Student: What is the target, and where does the binder sit?

Tutor: It is a SUKH-4 immunity protein from Streptomyces. The site is mostly loops and helices, mixing aromatic and acidic side chains, and the binder is a nanobody. All structures and mutation effects here are computed predictions, not measurements.

Student: The target sequence is: MAVENGESELIVPDGFFAYRALDAAERVSTETGRSLIRFGVIGRATSVFWDEGSGVVLSGLDSDQVTVVNASIGQFRDCVTRLADLMPFYSEDSDHEEWEAAARRVQEVICEVDAEAYREGAFWYEFRWDVSMGDAAGVVDE

The starting nanobody, numbered sequentially rather than by an antibody scheme, is: QVQLVESGGGLVQVGGSLRLSCVVSGSSFSRAEMGWYRQAPGKRREMVADIDSNGKTNYAGSVKGRFTISRDNAKKTSYLQMNNVKPEDTGVYYCRLERFFFYWGQGTQVTVSS

Predicted starting complex, target first:
């Protein structure tokens, strides 16, 4: 009930971070027997899951190959909200120094909200990496 | 800095075939979802096909069985093979790169002649 009603809904600024809450959350069992709740997507292919047992938020293309996002749904929402407040990170005309400066601000936010979330190979580490490479100058979806 | 350049568009007869290419310059190709969209004059842009970084594909119902999306990570290129084309396939075809952020190409015109 609570997972389906509002805690999986996030308001995200248009055209910048493509998170969308699913209309109805979906229970998914993994090959190892974990029970996950798929409550959102990023773009078209990346799913966002909640592990009811641990409270952890996970993401991946496949429920059996996931990486950690945040220790809780509340922290996930806080990261997304605070990062949206940093928009725009930079523009198409920005240089690598501006990319790296934005990436450092992103990392600071993530670490303030959820210190354990920033790990090599994990969701927010990959996000910071993409920001540092200039990828956050993307076009707004129409 | 990610850039997408489509090529391979042009005039093709009904029932014919055409292959579109999208070359990506940027560091995120192998981890990104690639897609192809199209827009006919006066219509909204619609999804045609997409392929994720694991190679799993999805197609619009109107093209399933006729079009094939593929990718070559070494060449940073996405392909759309269009077979048995119909007049309703006419439009500007756009490639799209997606992971955390979005990029569109400038588009390539496909015109199916009767």
């Amino acid at each position: 009930m609570a997972v389906e009603n509002g805690e999986s809904e996030l308001i995200v600024p248009d055209g910048f971070f493509a998170y969308r809450a699913l209309d109805a959350a979906e229970r998914v069992s993994t090959e190892t027997g974990r029970s996950l709740i798929r409550f959102g997507v990023i773009g078209r292919a990346t799913s966002v899951f909640w592990d009811e047992g641990s409270g952890v938020v996970l993401s991946g293309l496949d429920s059996d190959q996931v990486t950690v996002v945040n220790a809780s749904i509340g922290q996930f929402r806080d990261c997304v909200t605070r990062l949206a407040d940093l928009m725009p990170f930079y523009s198409e005309d920005s240089d690598h120094e501006e990319w790296e400066a934005a990436a450092r601000r992103v990392q600071e936010v993530i670490c303030e909200v959820d210190a354990e979330a920033y790990r090599e190979g994990a969701f927010w580490y990959e996000f910071r990496w993409d920001v540092s490479m200039g990828d956050a100058a993307g076009v707004v979806d129409e | 800095q990610v850039q997408l350049v489509e090529s391979g568009g042009g005039l093709v007869q009904v029932g014919g075939s055409l292959r579109l290419s999208c070359v990506v310059s940027g560091s995120s190709f192998s981890r990104a979802e690639m897609g192809w969209y199209r827009q006919a004059p006066g219509k909204r842009r619609e999804m045609v096909a997409d392929i994720d970084s694991n190679g799993k594909t999805n197609y619009a119902g109107s093209v399933k069985g006729r079009f094939t999306i593929s990718r070559d990570n070494a060449k940073k290129t996405s392909y759309l093979q269009m077979n048995n084309v119909k007049p309703e396939d006419t439009g500007v075809y756009y490639c799209r790169l997606e992971r955390f952020f979005f990029y569109w190409g400038q588009g390539t015109q496909v015109t199916v002649s009767s």

In the first round, is Phe100Arg predicted to be an improvement?

Tutor: No, a step backward. Phe100, in the binder's CDR3, rests against target Phe17, Phe123, Phe127, Glu126 and Asp130. Arginine could in principle pair with those acids, but the variant has no reliable pose, suggesting that the aromatic neighbors matter more.

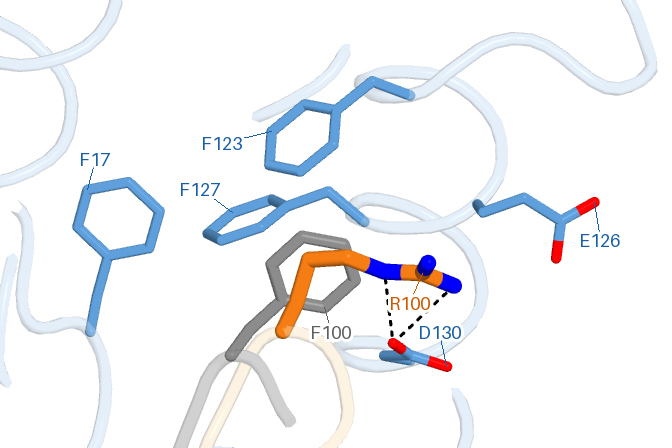
Phe100Arg, with the old side chain gray, the new one orange, and target Phe17, Phe123, Glu126, Phe127 and Asp130 blue. Only one of the repeated predictions is pictured each time, with dashes for its possible hydrogen bonds; some don't hold up in repeat predictions, and the text doesn't count them.

Student: Would Asp50Glu, Arg99Gln and Phe100Met together tighten or loosen the grip?

Tutor: Loosen it greatly, the prediction says. Asp50 in CDR2 forms a salt bridge with target Arg44, and Arg99 in CDR3 pairs with target Glu126 and Asp130. This round lengthens the acid, neutralizes the base and removes Phe100's ring. No convincing complex remains, and the blame cannot be divided.

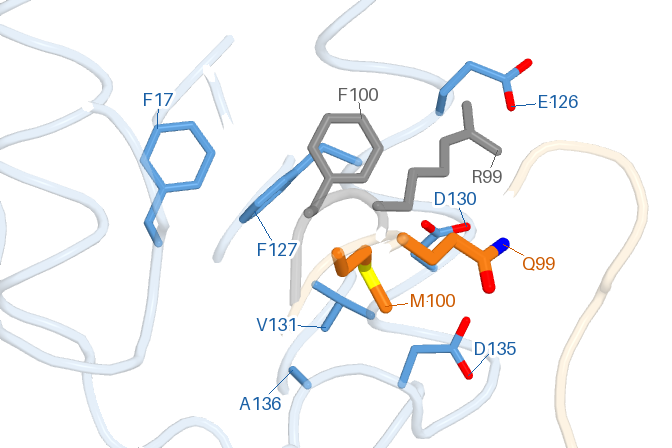
Phe100Met and Arg99Gln, overlaid on the earlier pose, near target Phe17, Glu126, Phe127 and Asp130.

Student: How is binding affected by Glu98Gly with Phe100Glu?

Tutor: Negatively, in the model. Binder Glu98 hydrogen-bonds to the backbone of target Gly43 and Arg44, and glycine has no side chain to offer. Glu100 would put a negative charge among the target's rings and acids. Either could explain why the pose becomes uncertain.

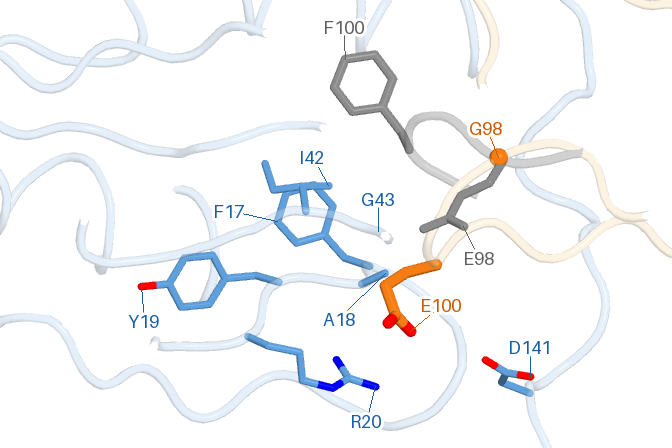
Phe100Glu and Glu98Gly, overlaid on the earlier pose, near target Phe17, Ala18, Ile42 and Gly43.

Student: If a variant with Ser27Trp and Tyr103Thr were built, would it beat the best design so far?

Tutor: Probably not; it is predicted to fall far short. Ser27 in CDR1 only grazes target Met133, whereas Tyr103 in CDR3 lies against target Asp135 and Gly138 and hydrogen-bonds to the Asp135 backbone. The variant cannot be placed reliably, perhaps because of the lost ring, the added bulk, or both.

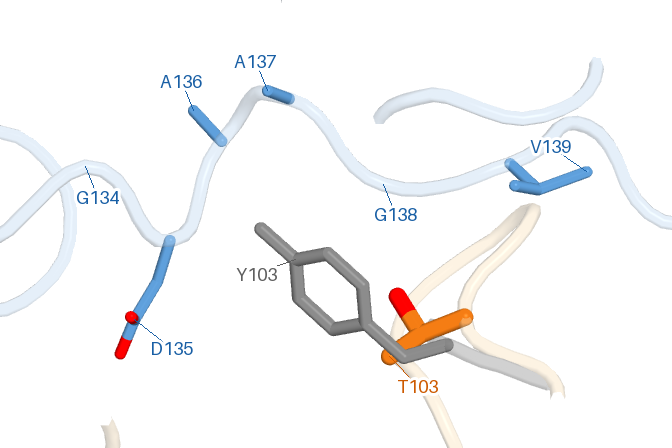
Tyr103Thr, overlaid on the earlier pose, beside target Gly134 through Val139.

Student: Are Asn54Ile, Phe101Val and Tyr103Leu expected to increase affinity?

Tutor: No; a decrease is expected. Binder Asn54 touches target Leu61, and Phe101 fits among target Phe89, Phe127, Val131, Asp135 and Ala136. Smaller aliphatic groups at 101 and 103 may leave gaps, though without a dependable pose or separate mutations that remains a guess.

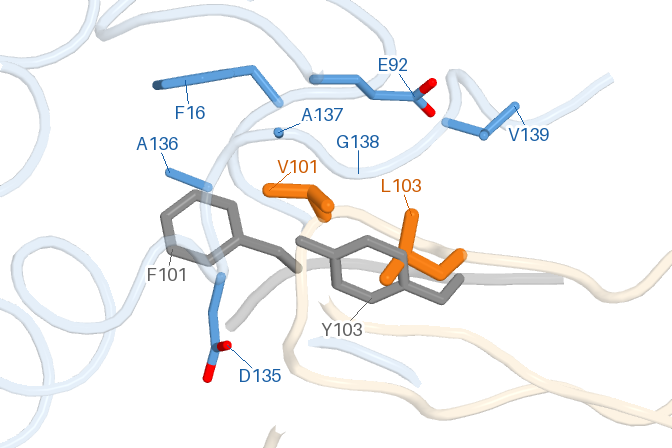
Phe101Val and Tyr103Leu, overlaid on the earlier pose, near target Phe16 and Asp135 through Val139.

Student: Is the combination of Arg31Tyr, Ser53Asn and Arg99Tyr predicted to be an improvement?

Tutor: No, a step backward, so the starting design still leads. Binder Ser53 hardly reaches target Leu61, but both arginines pair with target Glu126, and Arg99 also with Asp130. Tyrosines cannot supply that positive charge, which may be why no clear pose emerges.

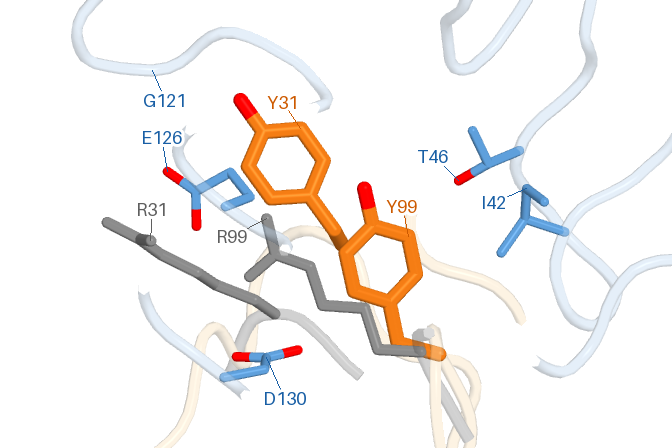
Arg99Tyr and Arg31Tyr with target Ile42, Thr46, Gly121, Glu126 and Asp130.

Student: Would Glu33Ser, Phe101Tyr and Phe102Ile tighten or loosen the grip?

Tutor: Tighten it, by prediction, and all three carry forward. Tyr101 keeps a ring and adds a hydroxyl. It hydrogen-bonds to the backbone of target Phe16 and now lies against Phe16, Phe17, Gly138 and Val140, while retaining Phe127 and Ala136. Ile102 preserves the contact with target Ala18 and the backbone hydrogen bond with Val139.

Ser33 gives up glutamate's contact with target Arg44 and its bond to the Ala45 backbone, but binder Glu98 now bonds there instead. Tyr101 is a tempting explanation, yet no mutation is isolated.

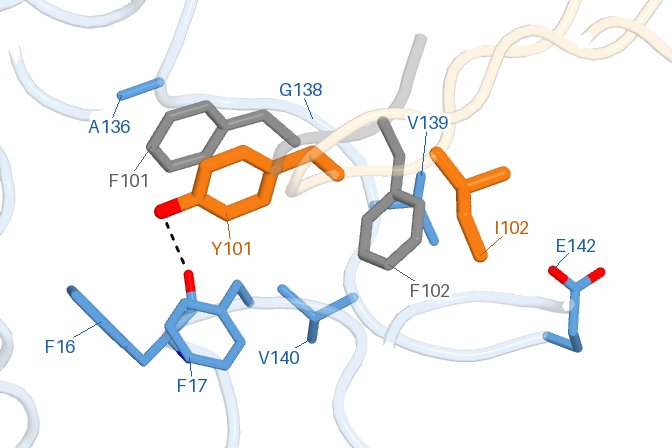
Phe101Tyr and Phe102Ile with target Phe16, Phe17, Ala136 and Gly138 through Val140.

Student: How is binding affected by Tyr101Arg?

Tutor: Very negatively, as modelled. The tyrosine's ring sits among largely nonpolar target residues, and with arginine there is no trustworthy pose. A flexible, charged chain seems a poor substitute in those surroundings.

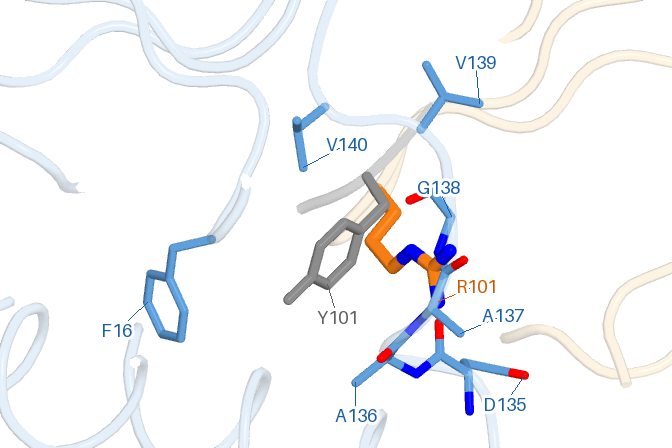
Tyr101Arg, overlaid on the earlier pose, near target Phe16 and Asp135 through Val140.

Student: If the Asp52Phe variant were built, would it beat the best design so far?

Tutor: Most likely, yes, according to the prediction, and it is kept. Asp52 in CDR2 holds a charge against target Leu61. Phenylalanine covers both Leu61 and Ala45, plausibly a better match for that nonpolar patch, even though binder Tyr101 loses touch with target Phe127.

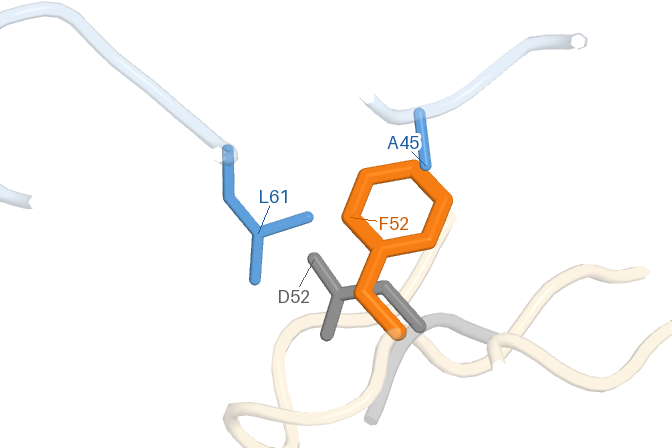
Asp52Phe beside target Ala45 and Leu61.

Student: Is Phe100Leu expected to increase affinity?

Tutor: No; a large decrease is expected. Phe100 sits in the target's phenylalanine cluster, its backbone bonded to target Ala18, and leucine yields no reliable complex. Being hydrophobic is apparently insufficient; the ring's size and flatness probably matter.

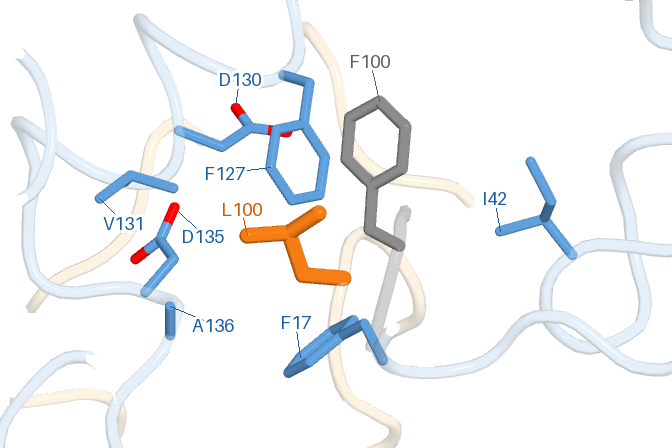
Phe100Leu with target Phe17, Ile42, Phe127 and Asp130.

Student: Is Asn54Ser with Arg99Asn predicted to be an improvement?

Tutor: No, a long step backward. Binder Asn54 now hydrogen-bonds to target Gln65 besides touching Leu61, while Arg99 bridges target Glu126 and Asp130 and bonds to the Glu126 backbone. Both replacements are shorter, and the pose is unresolved. Lost charge is again a suspect, though Arg99 has not changed alone.

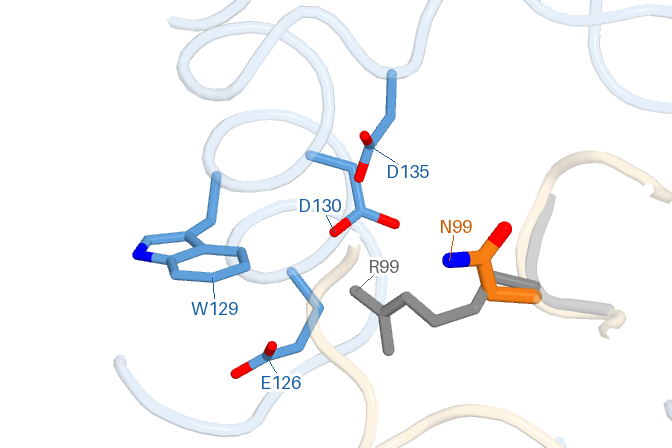
Arg99Asn with target Glu126, Trp129, Asp130 and Asp135.

Student: Would Arg31Lys and Asn58Asp tighten or loosen the grip?

Tutor: Tighten it, in the model, so both stay. Lys31 maintains the salt bridge with target Glu126. Asn58 only brushes target Arg44, but Asp58 forms a salt bridge with it, joining binder Asp50. Binder Tyr101 also regains target Phe127. The new charge pair is a plausible contributor, but the gain belongs to the mutations jointly.

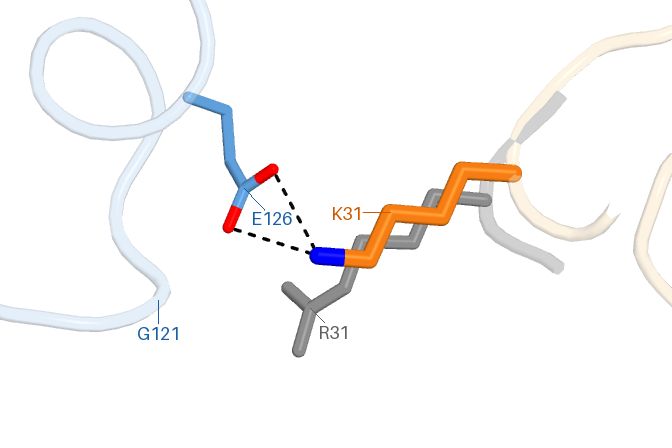
Arg31Lys beside target Gly121 and Glu126.

Student: How is binding affected by Phe100Met on its own?

Tutor: Negatively, as computed. Methionine retains target Phe17, Phe123, Phe127 and the Ala18 backbone bond, but trades Glu126 and Asp130 for Phe16 and Ile42. Binder Tyr101 picks up target Asp130 and Asp135, yet salt bridges vanish between binder Arg99 and target Glu126, and between binder Arg96 and target Glu142. The flexible chain seems to fit while unsettling its neighbors.

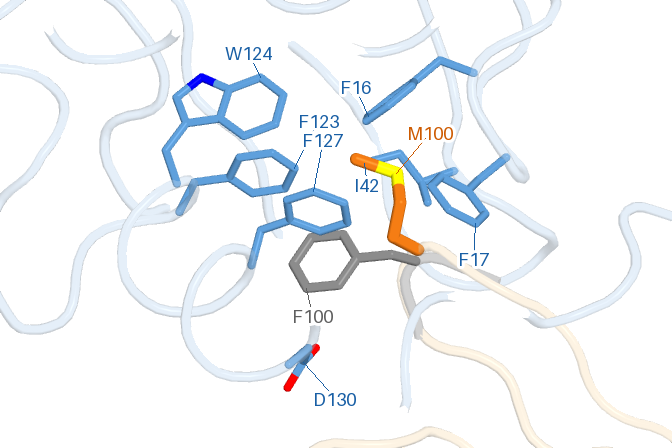
Phe100Met among target Phe16, Phe17, Ile42, Phe123 and Phe127.

Student: If Ser53Thr were built, would it beat the best design so far?

Tutor: Probably not; they are predicted to be about even, and serine stays. Either side chain only skims target Leu61, so the extra methyl has little to do. Binder Phe52 makes closer contact with that leucine, without evident benefit.

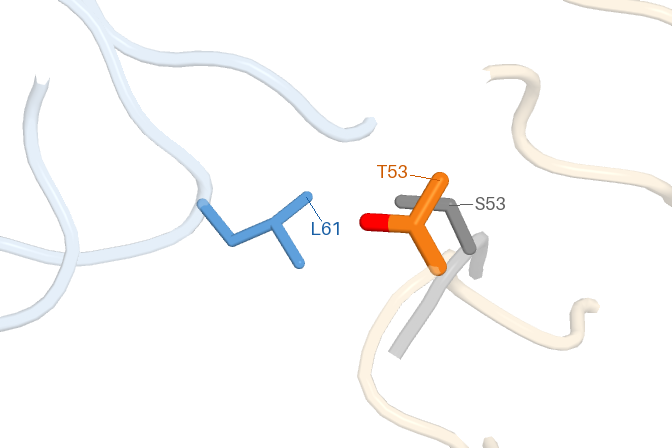
Ser53Thr beside target Leu61.

Student: Is Ile102Pro expected to increase affinity?

Tutor: No; a steep decrease is expected. Binder Ile102 touches target Ala18, Val139 and Asp141, and its backbone hydrogen-bonds with that of Val139. Proline touches target Val140 and Asp141 but loses the bond, probably because it lacks an amide hydrogen and constrains the chain. Binder Met47 and Arg96 also lose their packing against target Arg44.

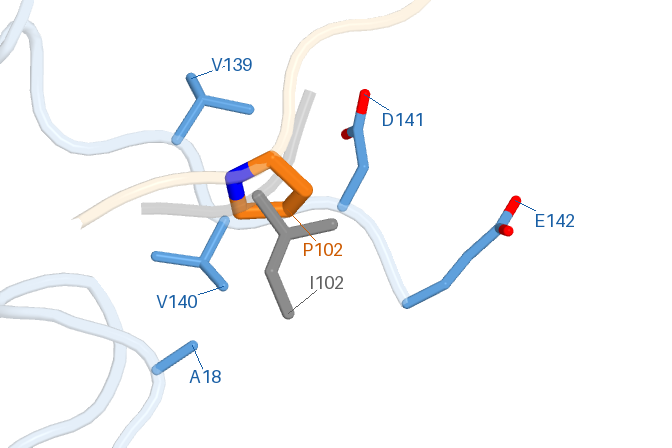
Ile102Pro with target Ala18 and Val139 through Glu142.

Student: Are Ser28Arg, Lys31Phe and Tyr101Arg together predicted to be an improvement?

Tutor: No, a step backward. Ser28 scarcely meets target Trp129, whereas Arg28 lies against it and bridges to Glu126. Phe31 touches target Ala122 and Glu126 without lysine's charge. Arg101 bonds to the backbones of target Gly15 and Asp135 but leaves Phe16, Phe17 and Phe127, and binder Ile102 loses its bond with target Val139. The new contacts apparently do not repay those losses.

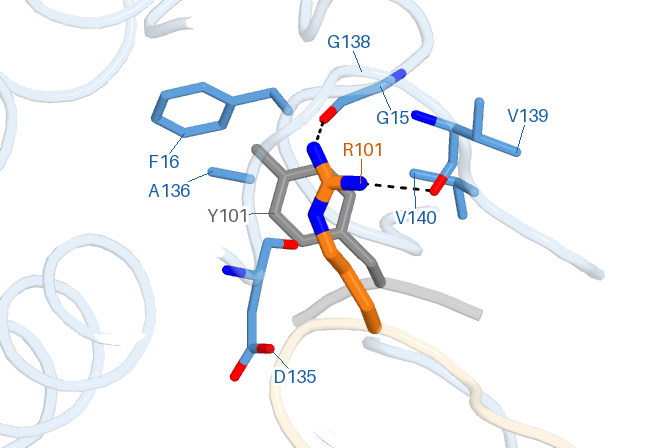
Tyr101Arg with target Gly15, Phe16, Asp135, Ala136 and Val140.

Student: Which design is best overall?

Tutor: The one carrying Arg31Lys, Glu33Ser, Asp52Phe, Asn58Asp, Phe101Tyr and Phe102Ile. It is predicted to bind far better than the start, with a confidently modelled interface. Its sequence is: QVQLVESGGGLVQVGGSLRLSCVVSGSSFSKASMGWYRQAPGKRREMVADIFSNGKTDYAGSVKGRFTISRDNAKKTSYLQMNNVKPEDTGVYYCRLERFYIYWGQGTQVTVSS

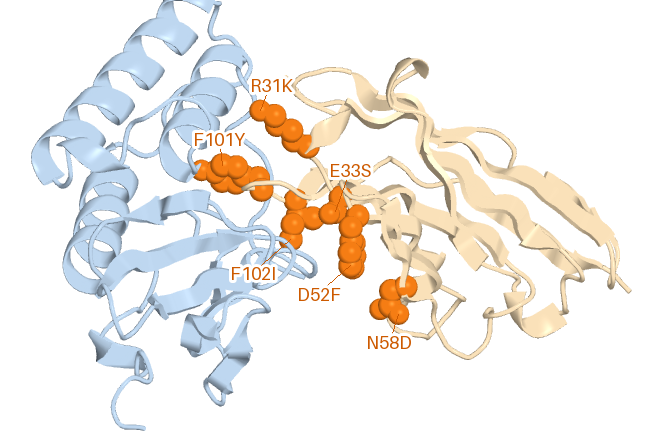
The final complex, with the target pale blue, the binder pale orange, and side chains that differ from the start as orange spheres.

Student: So what does this target want from a binder?

Tutor: The predictions favor an aromatic center in CDR3. Phe100, against the target's phenylalanine cluster, beats arginine, leucine and methionine in direct comparisons, and Tyr101 offers both a ring and a hydrogen bond. Position 102 accommodates phenylalanine or isoleucine, each preserving the backbone pairing with target Val139.

Around that center, they favor matched chemistry: positive binder residues at 31 and 99 facing target Glu126 and Asp130, aspartates at 50 and 58 facing target Arg44, and a nonpolar ring at 52 over target Ala45 and Leu61. Binder Glu98 and Tyr103 hold the target's backbone and look worth keeping, though the evidence for them, as for the charge pairs, comes from combined mutations.

They disfavor replacing the ring at 100, putting arginine at 101 or proline at 102, and combinations that remove the charge at 99.